Designing a nanobody against an EthD domain-containing protein

The target, an EthD domain-containing protein from Actinomycetota: MFKAVVLWERAPDADWYARHTELCKQVPGVTFRAGRILGSPAGKPDREQYAEFEFADRESFDRGMSSMEMGAAVEDGQTQGIPFHVYFVEVA

The starting binder, a nanobody: QVQLQESGGGLVQAGGSLRLSCAASGSLNDHSVMGWYRQAPGKQRELLASISSSGVTGYADSVKDRFTISRDNAKNTVYLQINSLKPEDTAVYYCNSIDTDENGLLLMYWGQGTQVTVSS

The predicted pose of the binder on its target:
Amino acid sequence: MFKAVVLWERAPDADWYARHTELCKQVPGVTFRAGRILGSPAGKPDREQYAEFEFADRESFDRGMSSMEMGAAVEDGQTQGIPFHVYFVEVA
Amino acid sequence: QVQLQESGGGLVQAGGSLRLSCAASGSLNDHSVMGWYRQAPGKQRELLASISSSGVTGYADSVKDRFTISRDNAKNTVYLQINSLKPEDTAVYYCNSIDTDENGLLLMYWGQGTQVTVSS
């Protein structure tokens, strides 16, 4: 199982984010989940919005990451001026 | 710190072909996704093709049978072969790179664009 995990430095506007996730769900082969980060034991977190793009295997992950739909989702995400961080994960 | 430089645009007759190149300088490397966009006057910029560092490609339906993206990681260069050109393919073509810094911050780099003009 492979994931792209996305952490936003601040939570985007809720109505905008709802529309943005519609683009994210169009990525071929994806199971997309998102949620607000509730906090951290160490104090106030420096990330406020979580998302994950989950794929069953390496091949579907590679296709999803290079898809037109992923490109559109990334470009749309860039319009809000909120930095976001992306990590590729192989789930053991 | 990454600079993208497109080349290979120009004037071509309908039915012709061009090969666009995009050379990257700086630290752009092994985990980036590179792609080609275009923008015609009065239209939104559209993603045409993308390629991962492992060579996996994606294409817009409008171009998937005429355009071919390829990547030479050793030269840090991405190519777009554009065949069977039509007047509606007239646009500025942009190279793009999606990468992260050492902390995972998503960074989007753009070239300056190269003009493709298709005459009938």

The site has a helical part, including target Asp62, Ser66 and Val74, and a strand running from Phe84 to Phe88. The binder's CDR2 meets the helical part, while CDR3 pairs its backbone with the strand. Numbering is sequential along each chain, not by an antibody scheme. Every structure and binding outcome here comes from computation, not measurement. Each design is compared with the parent, the best design so far.

Design 1. H31F replaces a CDR1 histidine that only grazes target Phe88. The predicted verdict is an improved binder, and it becomes the parent. Phe31 packs against Phe88, probably because a nonpolar ring suits this aromatic neighbour better.

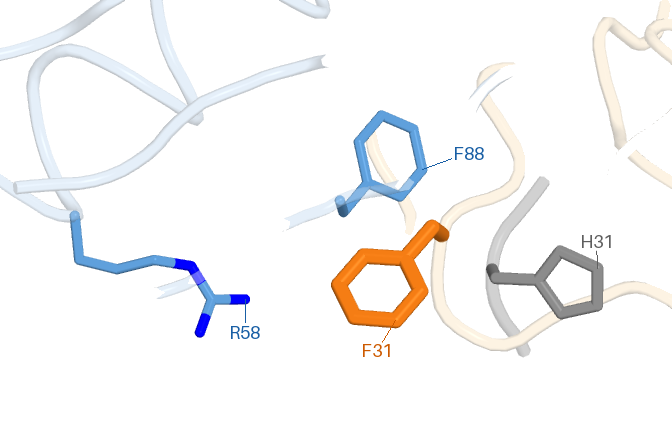
H31F beside target Arg58 and Phe88, with the old side chain gray, the new one orange and target residues blue. Dashes in these pictures mark polar contacts in a single prediction; the text counts only contacts that most of the models share.

Design 2. M108L changes a CDR3 methionine lying against target Val74 and Gln78. Predicted affinity decreases, so the parent stays. Leucine keeps Gln78 but loses Val74, perhaps because its branched side chain has less reach.

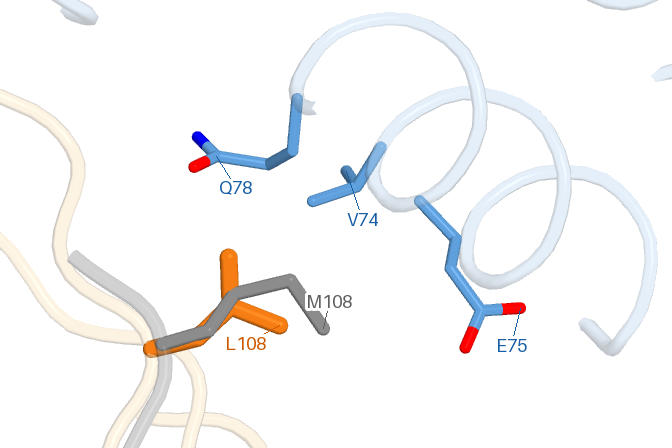
M108L with target Val74, Glu75 and Gln78.

Design 3. L105N alters a CDR3 leucine that rests on target Pro83 and His85 and hydrogen-bonds to His85 through its backbone. The variant is predicted to bind far more weakly and is dropped. Asparagine bonds to His85, but the packing and backbone bond disappear. Elsewhere the binder gains contact with target Arg58 and Phe88, while losing Gly71, Val74 and a salt bridge to Glu75. Removing a nonpolar support seems to shift the whole interface.

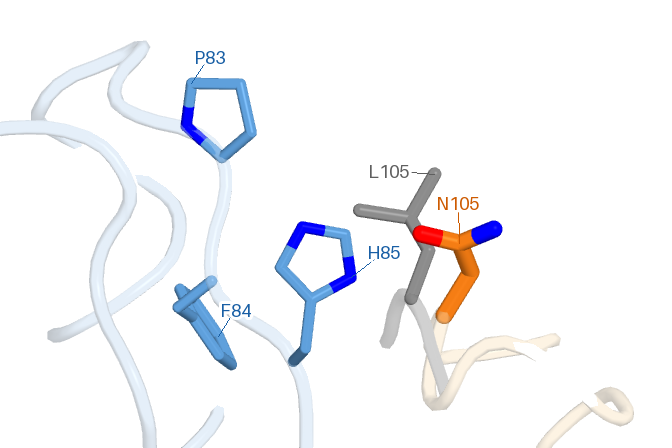
L105N with target Pro83, Phe84 and His85.

Design 4. V56T swaps a CDR2 valine that touches target Asp62 and Arg63 and bonds to Ser66 through its backbone. The computed verdict is a roughly equivalent binder, and the parent stays. Threonine, similar in shape, loses Arg63 but keeps the rest.

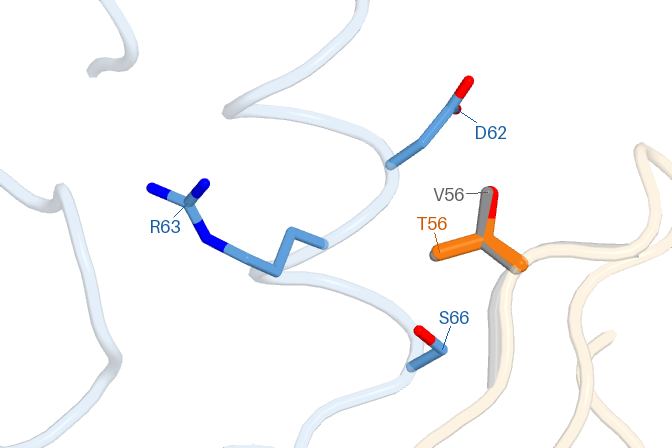
V56T with target Asp62, Arg63 and Ser66.

Design 5. T100I replaces a CDR3 threonine that brushes target Val86. Predicted affinity falls sharply, and the swap is discarded. Isoleucine packs against Val86 and Phe88, so the contacts do not explain the loss.

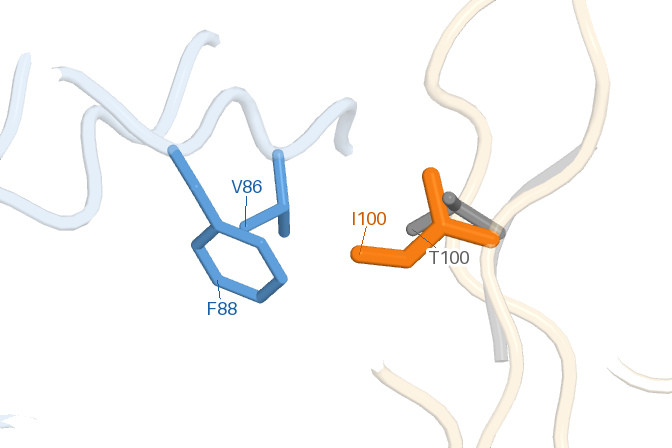
T100I with target Val86 and Phe88.

Design 6. S54R changes a CDR2 serine just within reach of target Asp62, and L107I a CDR3 leucine with no steady target contact. The variant is predicted to bind tighter, and both swaps carry forward. Arg54 forms a salt bridge with Asp62 and lies against target Arg58 despite their like charges. Ile107 still makes no lasting contact. The salt bridge is a plausible cause, though neither swap is tested alone.

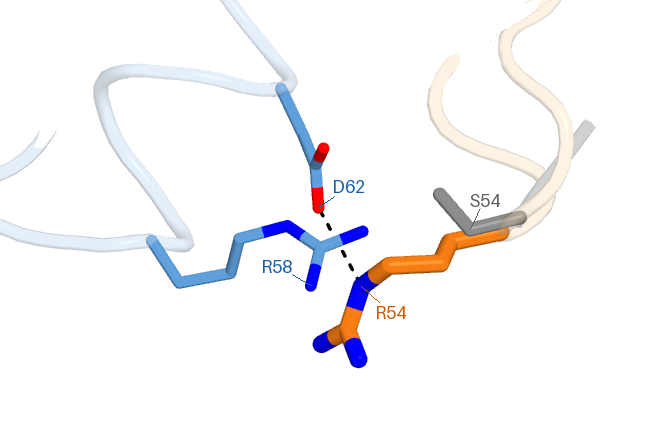
S54R with target Arg58 and Asp62.

Design 7. V56T returns on the new parent, where valine again contacts target Asp62, Arg63 and Ser66. The predicted verdict is an about equivalent binder, so the parent stands. Threonine preserves all these contacts, suggesting that its hydroxyl matters little.

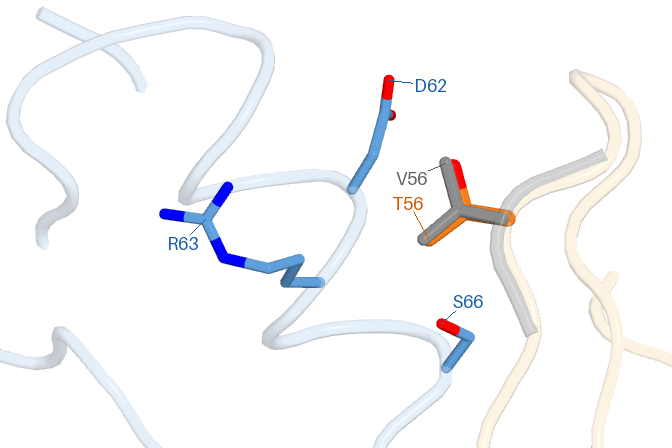
V56T with target Asp62, Arg63 and Ser66.

Design 8. S52N, V56T and M108L come together. In CDR2, Ser52 skims target Ser66, and Val56 meets Asp62, Arg63 and Ser66; Met108 covers target Val74 and Gln78. Predicted affinity increases, making this the parent. Asn52 hydrogen-bonds to Asp62, while Thr56 gives up Arg63 and Leu108 gives up Val74. Binder framework Tyr37 gains a bond to target Glu75, and binder Val33 leaves target Met65. Since V56T alone is neutral and M108L alone hurt an earlier parent, Asn52 may be responsible, but it is never isolated.

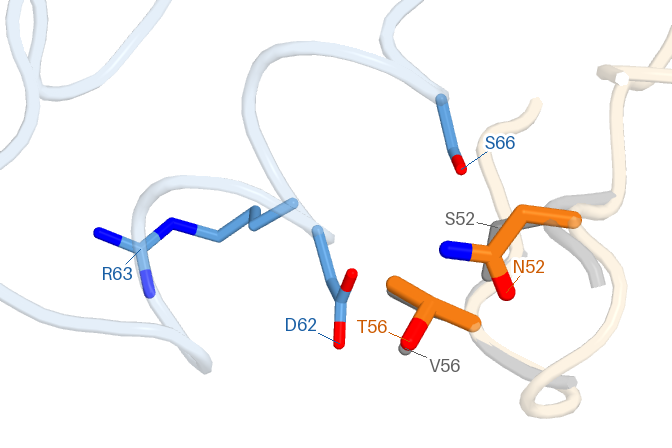
V56T and S52N with target Asp62, Arg63 and Ser66.

Design 9. R54K, G58N and N103L alter the arginine bridging to target Asp62, a CDR2 glycine grazing target Ser66 and Met68, and a CDR3 asparagine whose backbone bonds to target His85 and Tyr87. Modelled binding is much weaker, and none is kept. Lys54 retains the bridge but stops packing on target Arg58, and Leu103 retains the backbone bonds. Asn58 bonds to Ser66 and touches Ser67 and Met68, and binder Val33 reaches Ser66. However, binder Asn52 and Thr56 lose their hold on Asp62 and Ser66, so the new contacts may displace better ones.

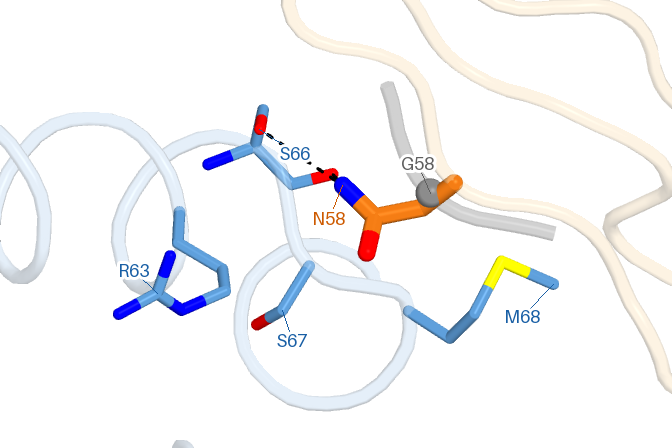
G58N with target Arg63, Ser66, Ser67 and Met68.

Design 10. F31Y changes the ring now touching target Phe61 and Phe88, R54S removes the arginine at target Arg58 and Asp62, and T56V restores valine beside Asp62 and Ser66. The predicted verdict is a badly impaired binder, which is set aside. Tyr31 loses Phe61, Ser54 loses the salt bridge and hardly reaches Arg58, and Val56 keeps threonine's contacts. Valine and threonine were interchangeable earlier, so suspicion falls on the other two swaps.

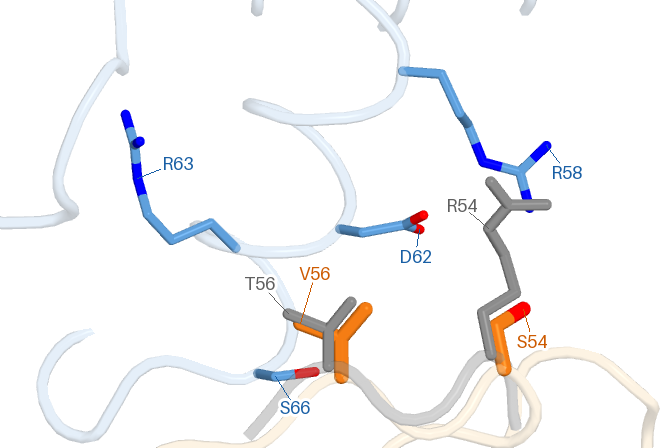
T56V and R54S with target Arg58, Asp62, Arg63 and Ser66.

Design 11. R54Q replaces the arginine paired with target Asp62. L106K replaces a CDR3 leucine that packs on target Phe84 and Val86 and pairs backbones with Phe84. Computed affinity drops steeply, and the parent stays. The model cannot place this binder reliably, so its contacts are unknown. Losing the salt bridge or putting a charge in a nonpolar patch could each be costly.

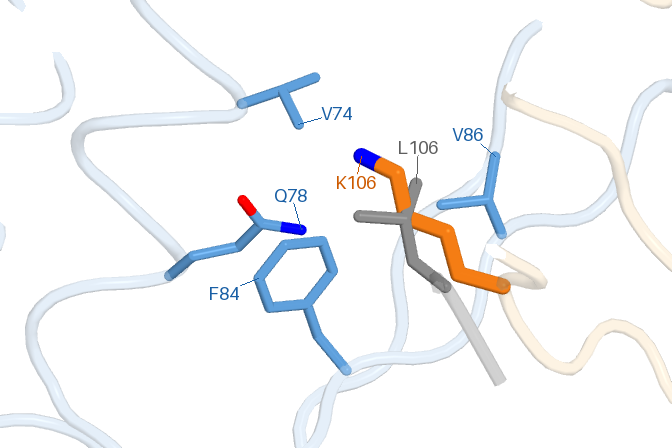
L106K with target Val74, Gln78, Phe84 and Val86.

Design 12. Y59W enlarges a CDR2 tyrosine at the edge of target Met68, and L105Y replaces the leucine on target Pro83 and His85. The variant is predicted to bind more weakly and is dropped. Trp59 remains peripheral. Tyr105 bonds to target Glu9 and His85 and packs along Pro83 to His85, but its backbone bond disappears, as does that from binder Asn103 to target Tyr87. Poorer strand pairing may outweigh the gains.

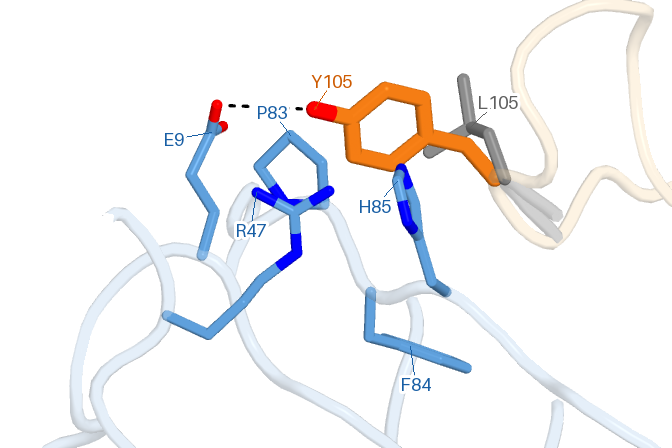
L105Y with target Glu9, Arg47, Pro83, Phe84 and His85.

Design 13. S50L changes a CDR2 serine now barely meeting target Ser66 and Met68, and G104Y a CDR3 glycine backbone-paired with target Val86. The modelled verdict is a comparable binder, so the parent remains. Leu50 packs on Ser66. Tyr104 keeps the pairing and leans on target Tyr87, which loses its bond to binder Asn103. Gains and losses may cancel.

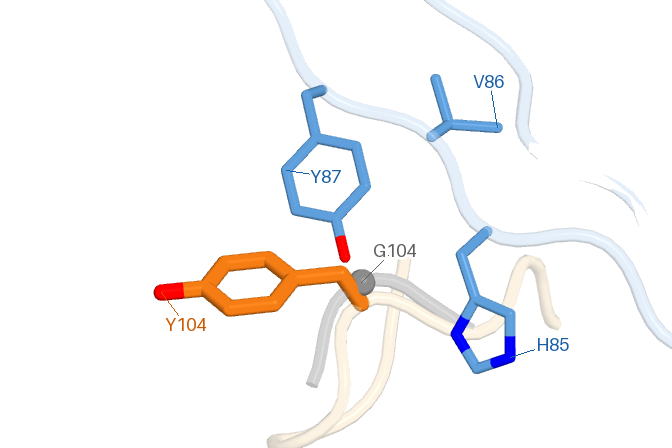
G104Y with target His85, Val86 and Tyr87.

Design 14. F31Y, T100L and L106M change the ring on target Phe61 and Phe88, the threonine near Val86, and the leucine on Phe84 and Val86. Predicted affinity decreases, and the swaps are discarded. Tyr31 again loses Phe61, Leu100 packs on Val86 and Phe88, and Met106 reproduces leucine's contacts. The pattern echoes designs 5 and 10, but no single swap can be blamed.

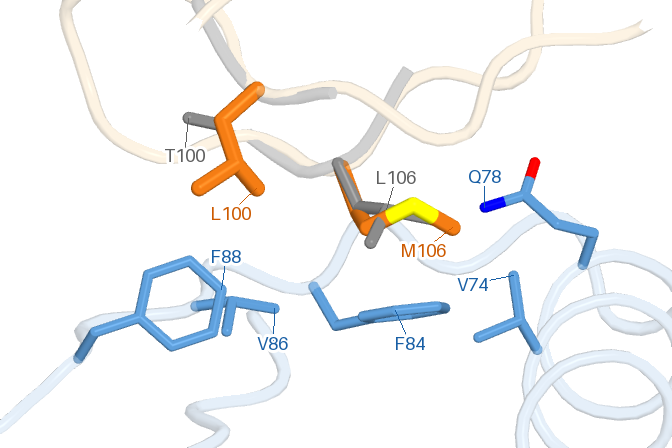
L106M and T100L with target Val74, Gln78, Phe84, Val86 and Phe88.

Design 15. T56I, Y59H and I98F replace the threonine at target Asp62 and Ser66, the tyrosine near Met68, and a CDR3 isoleucine on Val74. Binding is expected to be weaker, so the parent stays. Contacts at 56 and 59 are unchanged. Phe98 adds target Met65, but binder Tyr37 loses target Glu75, possibly because the larger ring disturbs nearby packing.

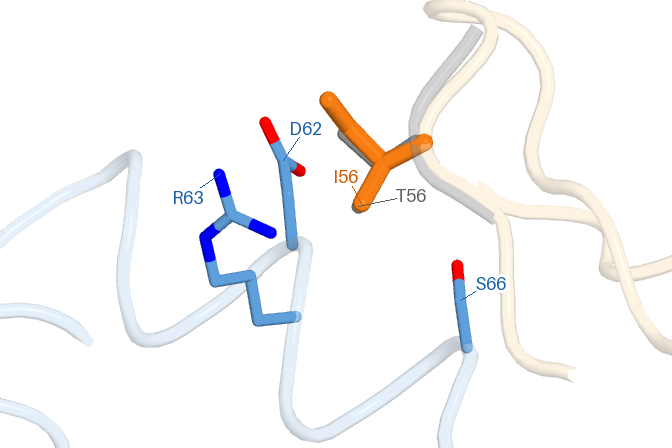
T56I with target Asp62, Arg63 and Ser66.

Design 16. F31P, Y59F and T100A alter the ring on target Phe61 and Phe88 and the residues brushing Met68 and Val86. The predicted verdict is a severely impaired binder, and it is dropped. Pro31 keeps only Phe88, Phe59 stays marginal, and Ala100 has no steady contact. Lost aromatic packing and proline's constraint on CDR1 may contribute.

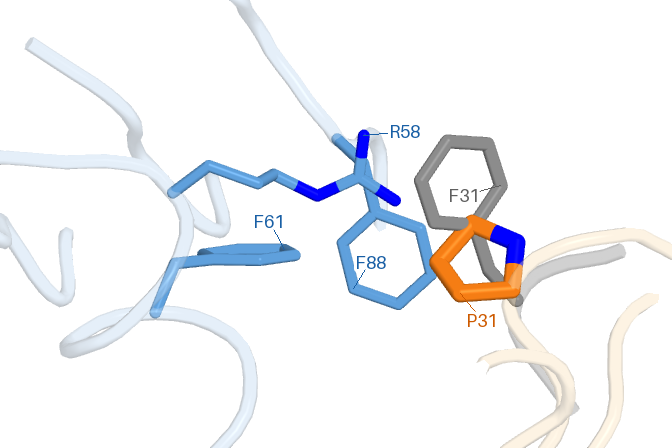
F31P with target Arg58, Phe61 and Phe88.

The best overall is design 8, carrying H31F, S52N, S54R, V56T, L107I and M108L. It is predicted to bind far better than the start, with a confidently modelled interface.

Its sequence: QVQLQESGGGLVQAGGSLRLSCAASGSLNDFSVMGWYRQAPGKQRELLASINSRGTTGYADSVKDRFTISRDNAKNTVYLQINSLKPEDTAVYYCNSIDTDENGLLILYWGQGTQVTVSS

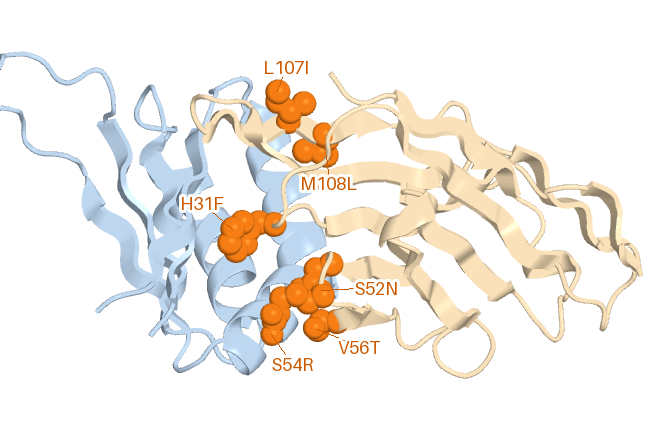
The final complex, with the target pale blue, the binder pale orange and side chains that differ from the start as orange spheres.

What does this target want? Along its strand, the predictions favor backbone pairing by binder residues 103 to 106, with leucines at 105 and 106 covering target Pro83 to Val86. They favor phenylalanine at binder 31 against target Phe61 and Phe88. Around target Asp62 they favor arginine at 54 and a hydrogen-bonding asparagine at 52, although both arrive with other swaps. On the helical side, binder Ile98 and Tyr37 hold target Val74 and Glu75. Position 56 accepts valine or threonine, and 108 prefers methionine in the one direct comparison.

The predictions discourage asparagine at 105, isoleucine at 100 and, less certainly, lysine at 106 or any other replacement of Thr100. Added contacts are not favored when they cost the strand pairing or the hold on Asp62.